User: The target is an ACT domain-containing protein from Elusimicrobiota.

Target sequence: MAISVVKQYSVFLINEPGALKNFAELFVRENVDVIAISQDVRYDAAVVRLAIKYEQEISHALTKAGFTSVKTDAICLDAPNRVGLIRDIGSVLSNNGINITTIYGTAGAGTDSRWIIVVNDITKALNALEASGLFN

Starting nanobody: EVQLVESGGGLVQAGGSLRLSCAASGFTFDDYYMTWYRQAPGKEREWVAAITSDGNANYADSVKGRFTISRDNSKNTVYLQMNSLKPEDTAVYYCNVGFYTSRLRKEEYWGQGTQVTVSS

A model of the two together, with the target as the first chain:
């Protein structure tokens, strides 16, 4: 079980067939180690959220490839998948006055899960999660 | 320099009580969460309890209802009141401060520990 910090790139695509495929070719070219990815579509635009290792920098590659992006620091939570995990995370953050702006994740086959969380105060959130004992 | 000094350990009979103290210096105590850990011989270090800067306390299931963590910000001190002690509580108890800086790196500092021995 672990708490870590990752970089999230929010990349804006036109909502059309093949847009994600074209964007994903960057992952191969730049050898991007994807931690998590999510796509959401609103009207004529798509937002792809790509979480990668904190130390990997792809802003220049994104710009060179013609993509508009926003970089955000995010929390990565790795834990066994269980009933109530998301509620417990939400309670820790809400009890400390922290607003979640984005959450997405996966539950692996078997027992593991991974959650990417963007908050309004990441330092406060990290300290609250550490003090909670949830990931100890 | 960050310093954490634990005290209050000792030998106590099962069912007894002890109060541990951790005196902190070298950082702005009021701003950070404080944690008690313990380590029994041959075992991994175990999280016991933590208290946030504004006084919210959390406990491991094994000590809930028996242990109380508190802090006195005027004395830069965190306490662990241990009641209804069991032989399984025998360990070295460590005080810890951890925090994420603006660079988003976790920093941790540890005391040297205080021995608690619970006999039957």
């Amino acid at each position: 079980m672990a708490i870590s910090v990752v970089k999230q790139y929010s990349v804006f695509l036109i909502n059309e067939p093949g847009a994600l495929k074209n964007f994903a070719e960057l992952f191969v070219r730049e050898n991007v180690d994807v931690i998590a990815i999510s796509q959401d579509v609103r009207y004529d635009a798509a937002v792809v959220r790509l979480a990668i290792k904190y130390e990997q920098e792809i802003s220049h590659a994104l710009t060179k490839a013609g993509f508009t992006s926003v970089k955000t620091d995010a929390i990565c939570l790795d834990a066994p998948n269980r009933v109530g995990l998301i509620r417990d995370i939400g309670s820790v953050l809400s009890n400390n006055g922290i607003n979640i702006t984005t959450i997405y994740g996966t539950a692996g086959a078997g027992t593991d899960s991974r959650w990417i969380i963007v908050v309004n105060d990441i330092t406060k959130a990290l300290n609250a999660l550490e003090a909670s004992g949830l990931f100890n | 320099e960050v310093q954490l000094v634990e005290s209050g350990g000792g030998l106590v009979q099962a069912g007894g009580s002890l109060r541990l103290s951790c005196a902190a210096s070298g950082f702005t105590f009021d701003d950070y969460y404080m944690t008690w850990y313990r380590q029994a011989p041959g075992k991994e270090r175990e999280w016991v309890a933590a208290i946030t800067s504004d006084g919210n306390a959390n406990y491991a299931d094994s000590v809930k209802g028996r242990f109380t963590i508190s802090r006195d910000n005027s004395k830069n001190t965190v306490y662990l009141q241990m009641n209804s002690l069991k032989p399984e509580d025998t360990a070295v108890y460590y005080c810890n401060v951890g925090f994420y800086t603006s660079r988003l790196r976790k920093e941790e500092y540890w005391g040297q520990g205080t021995q608690v021995t619970v006999s039957s």

Reply: All structures and binding changes discussed here come from computation, not from measurement.

User: Numbering each chain sequentially, the first trial changes the binder by Y33N/K106N. What happens?

Reply: It scores far below the start, which remains the working design. Y33 in CDR1 lies against the target's N127, E130 and A131, while K106 in CDR3 forms a salt bridge with E130. The asparagines remove an aromatic surface and a positive charge together. The variant has no reliable predicted pose, and neither change can be singled out.

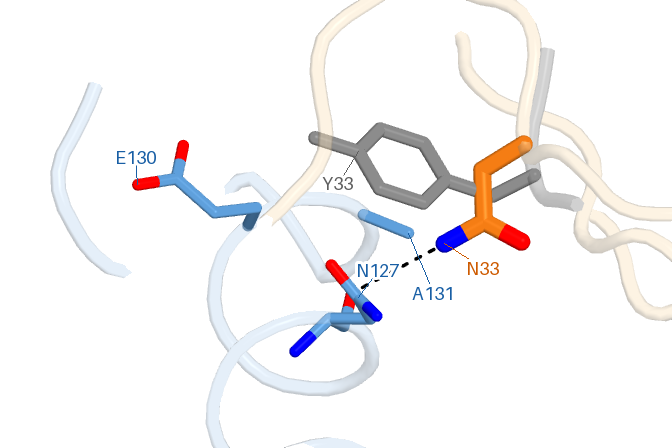
Y33N beside the target's N127, E130 and A131, with the old side chain gray, the new one orange and target residues blue. In every panel, a dashed line is a polar contact in that particular model; a bond that most other predictions lack is treated as absent in the text.

User: What about G98N in CDR3?

Reply: This is expected to be a weaker binder, so it is dropped. Glycine and asparagine both only graze the target's N127, so contacts don't explain the loss. The loop may need glycine's flexibility or small size.

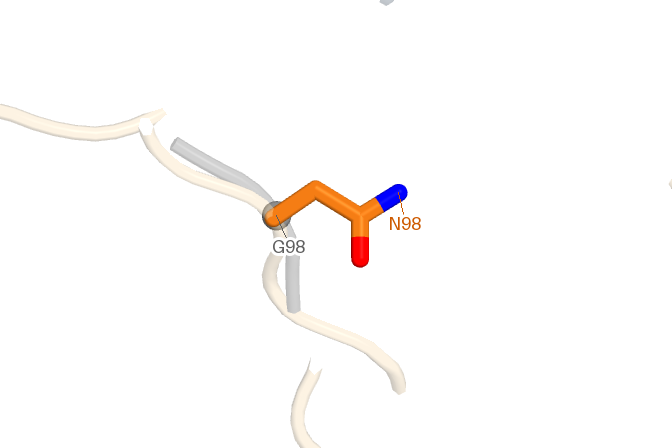
G98N, with no target residue near enough to draw.

User: And F99Y/R103D, both in CDR3?

Reply: The pair scores above the start and becomes the working design. Position 99 loses its faint contact with the target's N127, and 103 still just brushes the target's Y54. Elsewhere, the binder's D54 gains a salt bridge to the target's K124, while Y33 leaves A131. The bridge may account for the gain, but neither change is tested separately.

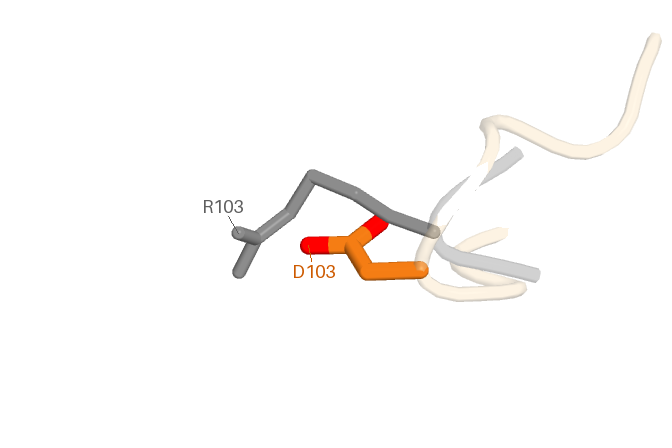
R103D, with no target residue within drawing range.

User: How does K106E fare?

Reply: It scores below the working design, and K106 stays. Lysine pairs with the target's E130, whereas glutamate puts a negative charge beside it. Trading attraction for repulsion is the likely cost.

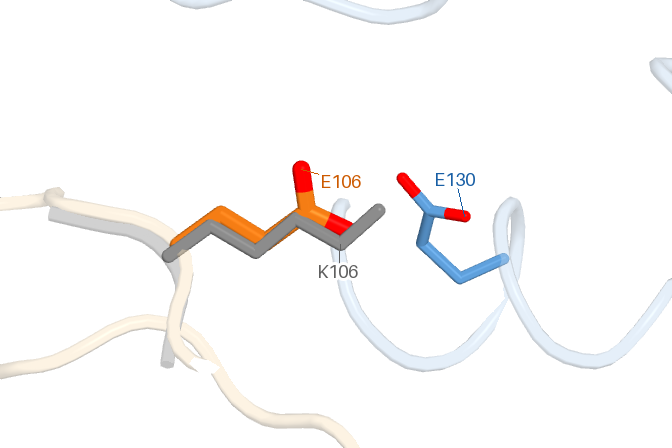
K106E next to the target's E130.

User: What does Y100F do in CDR3?

Reply: It scores about level, so the working design keeps Y100. Phenylalanine still rests on the target's L126 and E130 but lacks the hydroxyl for a hydrogen bond to E130. The binder's Y33 also regains A131. The ring appears to matter more than that bond.

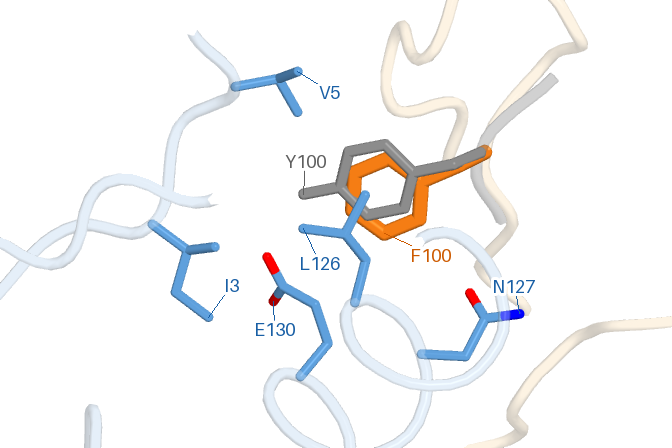
Y100F with the target's I3, V5, L126, N127 and E130.

User: Next is Y33H/D54W, in CDR1 and CDR2.

Reply: A weaker binder is expected, and the pair is set aside. H33 hydrogen-bonds to the target's N127 and touches E130 and A131. W54 lies against the target's N96, K124 and A128 and hydrogen-bonds to N96, but cannot keep aspartate's salt bridge to K124. The added contacts may not repay the loss of that bridge or of the tyrosine.

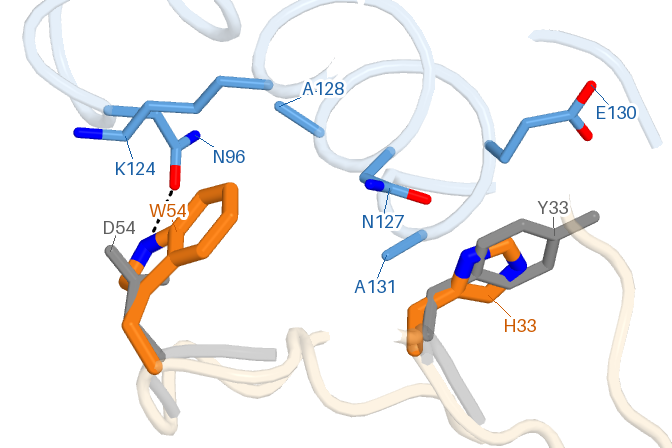
Y33H/D54W among the target's N96, K124, N127, A128, E130 and A131.

User: What comes of L104M in CDR3?

Reply: It is expected to be a stronger binder and becomes the working design. Leucine contacts the target's V5, Y54, D73 and I122, while methionine keeps just V5 and Y54. The binder's Y33 gains a backbone hydrogen bond to N127. Perhaps the flexible, unbranched side chain fits this largely hydrophobic patch more easily and lets the binder settle.

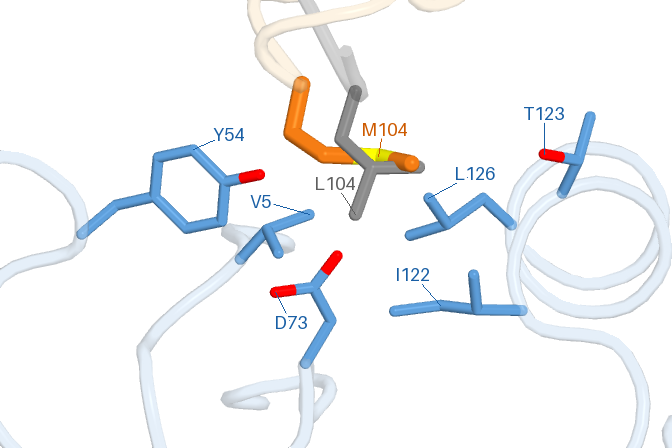
L104M with the target's V5, Y54, D73, I122, T123 and L126.

User: And Y100A/R105K in CDR3?

Reply: That falls far below the working design and is discarded. Y100 covers the target's V5, L126 and E130 and hydrogen-bonds to E130, all of which alanine loses. Y33 also trades its backbone bond to N127 for contact with A131. Neither residue at 105 holds a lasting target contact, so the missing ring is the likelier cause.

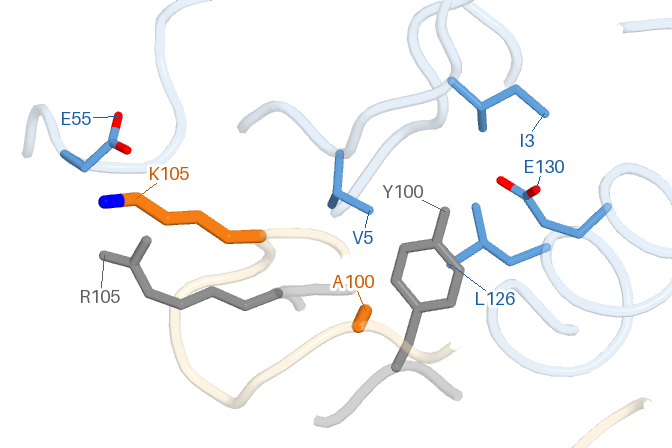
Y100A/R105K with the target's I3, V5, E55, L126 and E130.

User: How about Y32K/Y33Q/D54E?

Reply: The prediction is a much weaker binder, so none is kept. K32 loses tyrosine's light touch on the target's N127. Q33 contacts N127 and A131 but gives up E130 and the backbone bond. E54, though still acidic, no longer pairs with K124, suggesting that length matters too. The binder's N56 also loses its hydrogen bond to N96, and Y100 its packing on E130. The blame can't be divided among the changes.

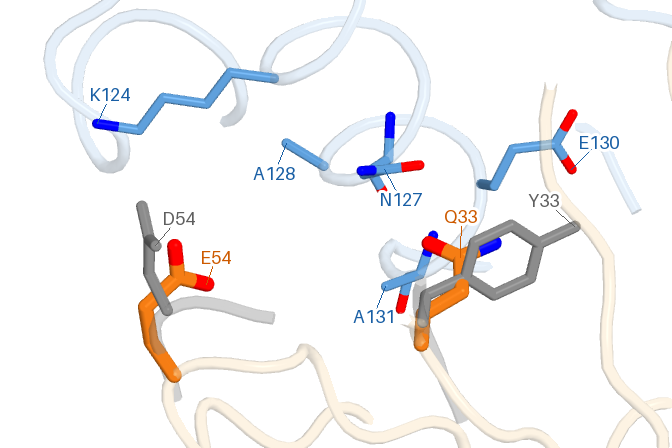
Y33Q/D54E near the target's K124, N127, A128, E130 and A131.

User: What happens with Y33W/G98D?

Reply: It scores below the working design, which stands. Tryptophan covers the target's N127, E130 and A131 but lacks the backbone bond to N127, and the binder's D54 loses its bridge to K124. D98, like glycine, makes no persistent contact. Since G98N also scored lower, the larger ring isn't necessarily responsible.

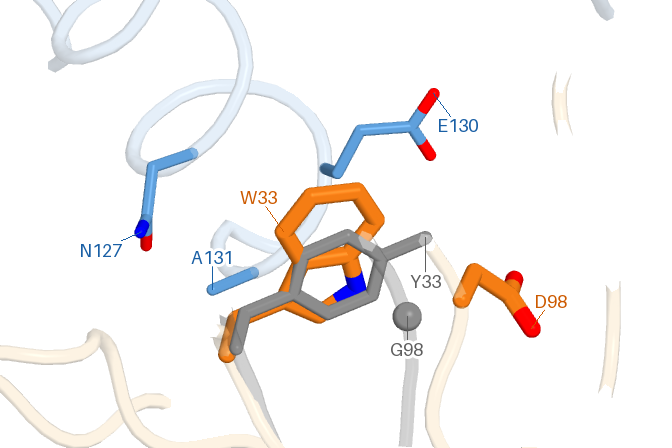
Y33W/G98D with the target's N127, E130 and A131.

User: And N56H/N58Y in CDR2?

Reply: This pair is expected to be a weaker binder and isn't adopted. H56 still touches the target's N96 but loses the hydrogen bond to it. Y58 bonds to N96 instead and rests on A131 and S132, giving up asparagine's bond to the A131 backbone. The backbone bond to N127 also passes from the binder's Y33 to D31. Small amides may suit this polar surface better than rings.

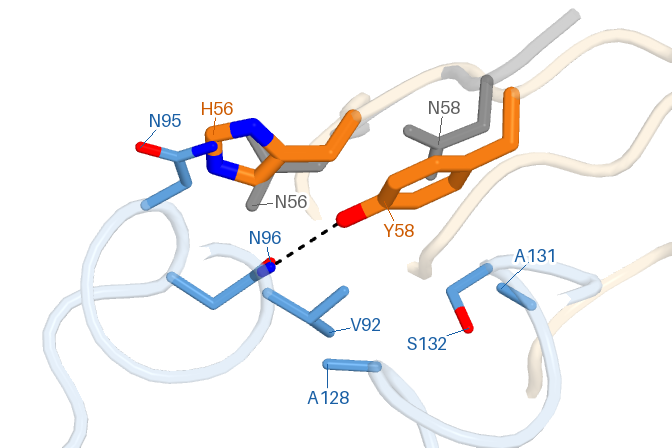
N56H/N58Y with the target's V92, N95, N96, A128, A131 and S132.

User: What about Y33H/N58D/M104S?

Reply: It scores far below the working design and is dropped. Y33 had contacted the target's N127 and E130, N58 had bonded to the A131 backbone, and M104 had covered V5 and Y54. Aspartate lacks asparagine's side-chain hydrogen-bond donor, and serine offers little hydrophobic surface. With no dependable pose, though, the new contacts are unknown.

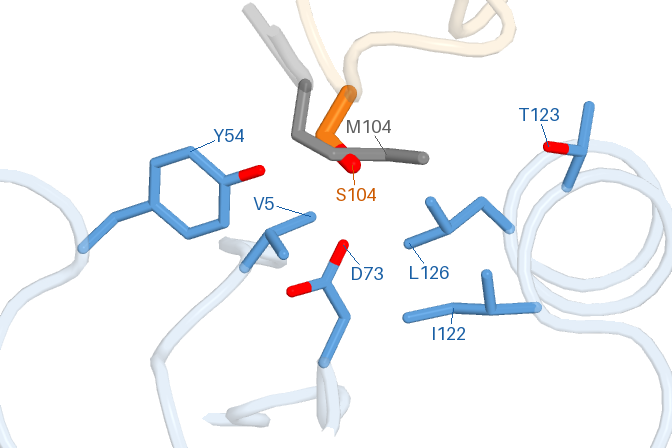
M104S with the target's V5, Y54, D73, I122, T123 and L126.

User: How does Y33Q/K106R do?

Reply: A much weaker binder is expected, so the working design holds. Arginine preserves the salt bridge to the target's E130 and adds packing there. Q33 only touches N127, losing both E130 and the backbone bond. That points toward the missing tyrosine, although R106 isn't tested alone.

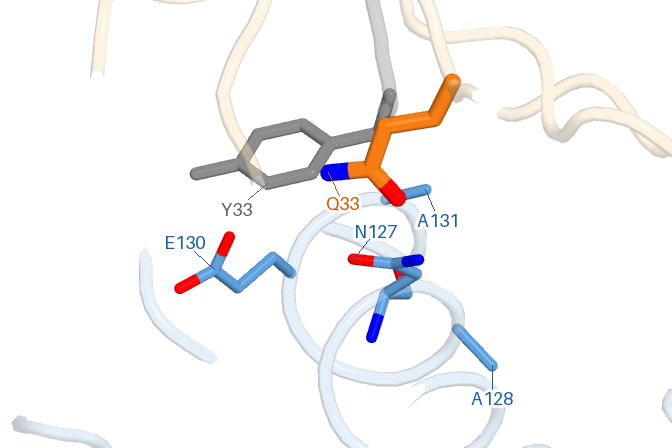
Y33Q beside the target's N127, A128, E130 and A131.

User: And T52M/Y100M, in CDR2 and CDR3?

Reply: Together they score far below the working design and are rejected. M52 presses on the target's N127, A128 and A131, which threonine only skims. M100 keeps L126 and E130 and gains a backbone bond to N127, but loses V5 and the bond to E130. The binder's Y33–N127 and N56–N96 hydrogen bonds and D54–K124 bridge also vanish. Crowding at 52, loss of the ring at 100, or both could be responsible.

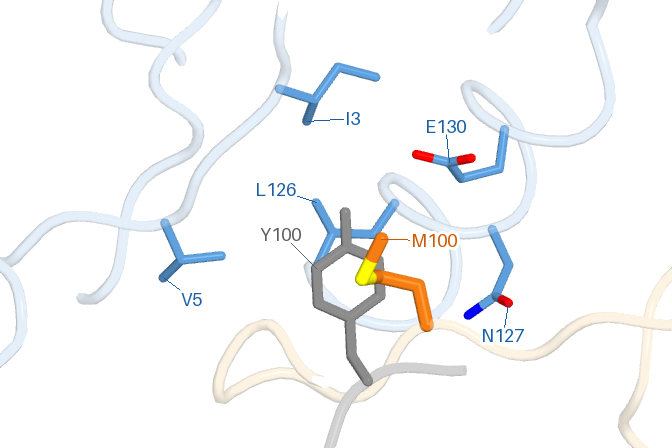
Y100M with the target's I3, V5, L126, N127 and E130.

User: What follows from A50V/D103F/M104H?

Reply: It is expected to be a much weaker binder and isn't carried forward. V50 in CDR2 touches the target's A131, as alanine does. The pose shifts, with F103 taking over the target's V5, Y54, D73 and I122 and making a backbone bond to T123, while H104 comes away. The binder's D54 loses K124, and Y33 loses E130 and its bond to N127. Filling the patch from position 103 may pull the rest out of register.

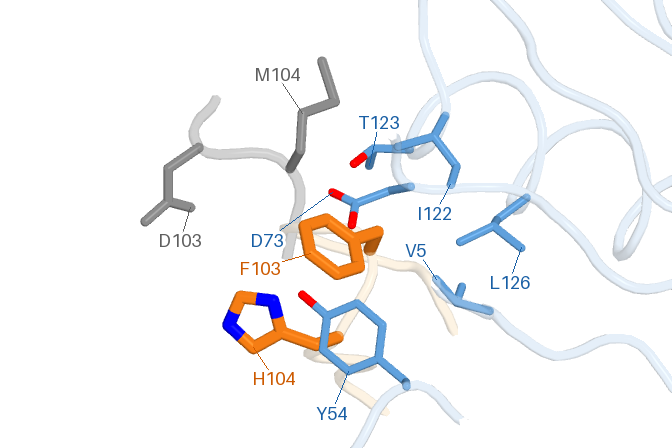
D103F/M104H, the old binder laid onto the new pose, with the target's V5, Y54, D73, I122, T123 and L126.

User: What does R105K do alone?

Reply: It scores about the same, and the working design keeps R105. Neither side chain engages the target steadily. This supports Y100A as the cause of the large drop with Y100A/R105K.

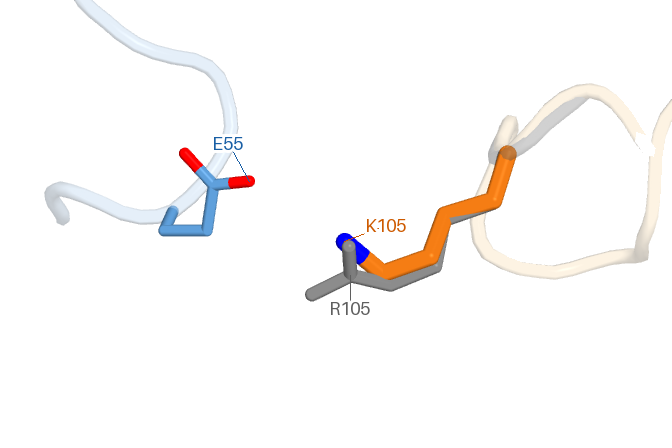
R105K with the target's E55.

User: How about F29D/T52V/S102P, one change in each CDR?

Reply: The combination scores above the working design and replaces it. Valine, similar to threonine in size but nonpolar, now sits against the target's N127. Position 29 stays off the target, and 102 still only brushes the target's Y54, though proline may stiffen CDR3. The binder's D31 gains a hydrogen bond to N127, while Y33 loses its backbone bond there and Y100 leaves V5. No single change can be credited.

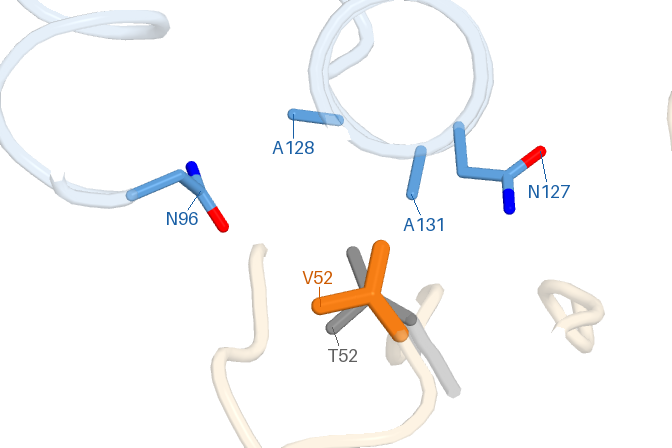
T52V with the target's N96, N127, A128 and A131.

User: And Y33D/A50N/N58S?

Reply: It scores far below the working design, which is retained. Y33 had lain on the target's N127 and E130, A50 on A131, and N58 had bonded to the A131 backbone. No trustworthy pose emerges. Plausibly, aspartate repels E130, asparagine crowds A131 and serine is too short for the bond.

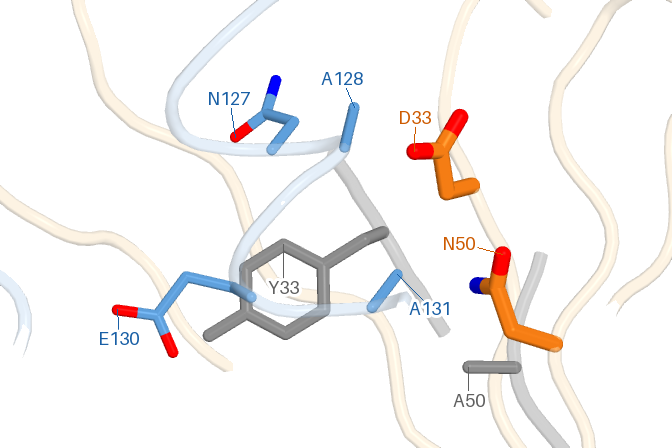
Y33D/A50N with the target's N127, A128, E130 and A131.

User: Which design is best overall?

Reply: The one carrying F29D/T52V/F99Y/S102P/R103D/L104M. It is expected to be a much stronger binder than the start, and its interface is predicted with confidence.

Final sequence: EVQLVESGGGLVQAGGSLRLSCAASGFTDDDYYMTWYRQAPGKEREWVAAIVSDGNANYADSVKGRFTISRDNSKNTVYLQMNSLKPEDTAVYYCNVGYYTPDMRKEEYWGQGTQVTVSS

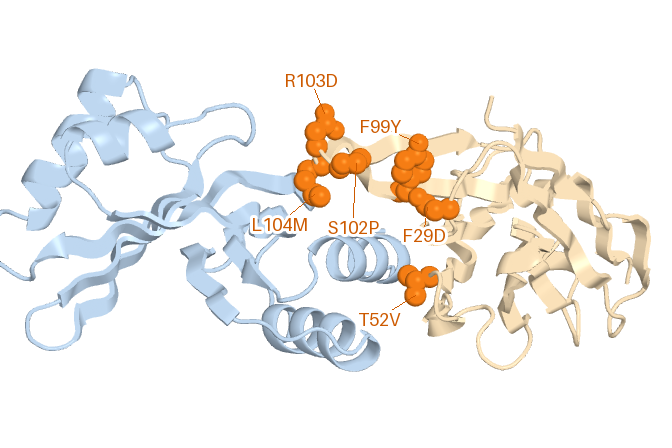
The whole final complex, target pale blue and binder pale orange, with side chains that differ from the start as orange spheres.

User: What does this target want from a binder?

Reply: The predictions favor aromatic rings against the target's helix around L126 to A131. The binder's 100 covers L126 and E130, and tyrosine or phenylalanine serves. Y33 covers N127 and E130, and every variant replacing it scores lower, though always alongside other changes.

They favor complementary charges, with K106 facing the target's E130 and D54 facing K124. At the binder's 104, methionine is preferred to leucine against the target's V5, Y54 and I122.

The best design also has N56 hydrogen-bonding to the target's N95 and N96, N58 to the A131 backbone and D31 to N127. Compact A50 and V52 meet A131 and N127, and framework W47, never varied, rests on S132, G133 and N136.

The predictions argue against an acid at 106, losing the ring at 100 and replacing G98. Less certainly, they disfavor bulky residues in CDR2 and polar ones at 104. Extra contacts often come with lower scores when existing hydrogen bonds and salt bridges are lost.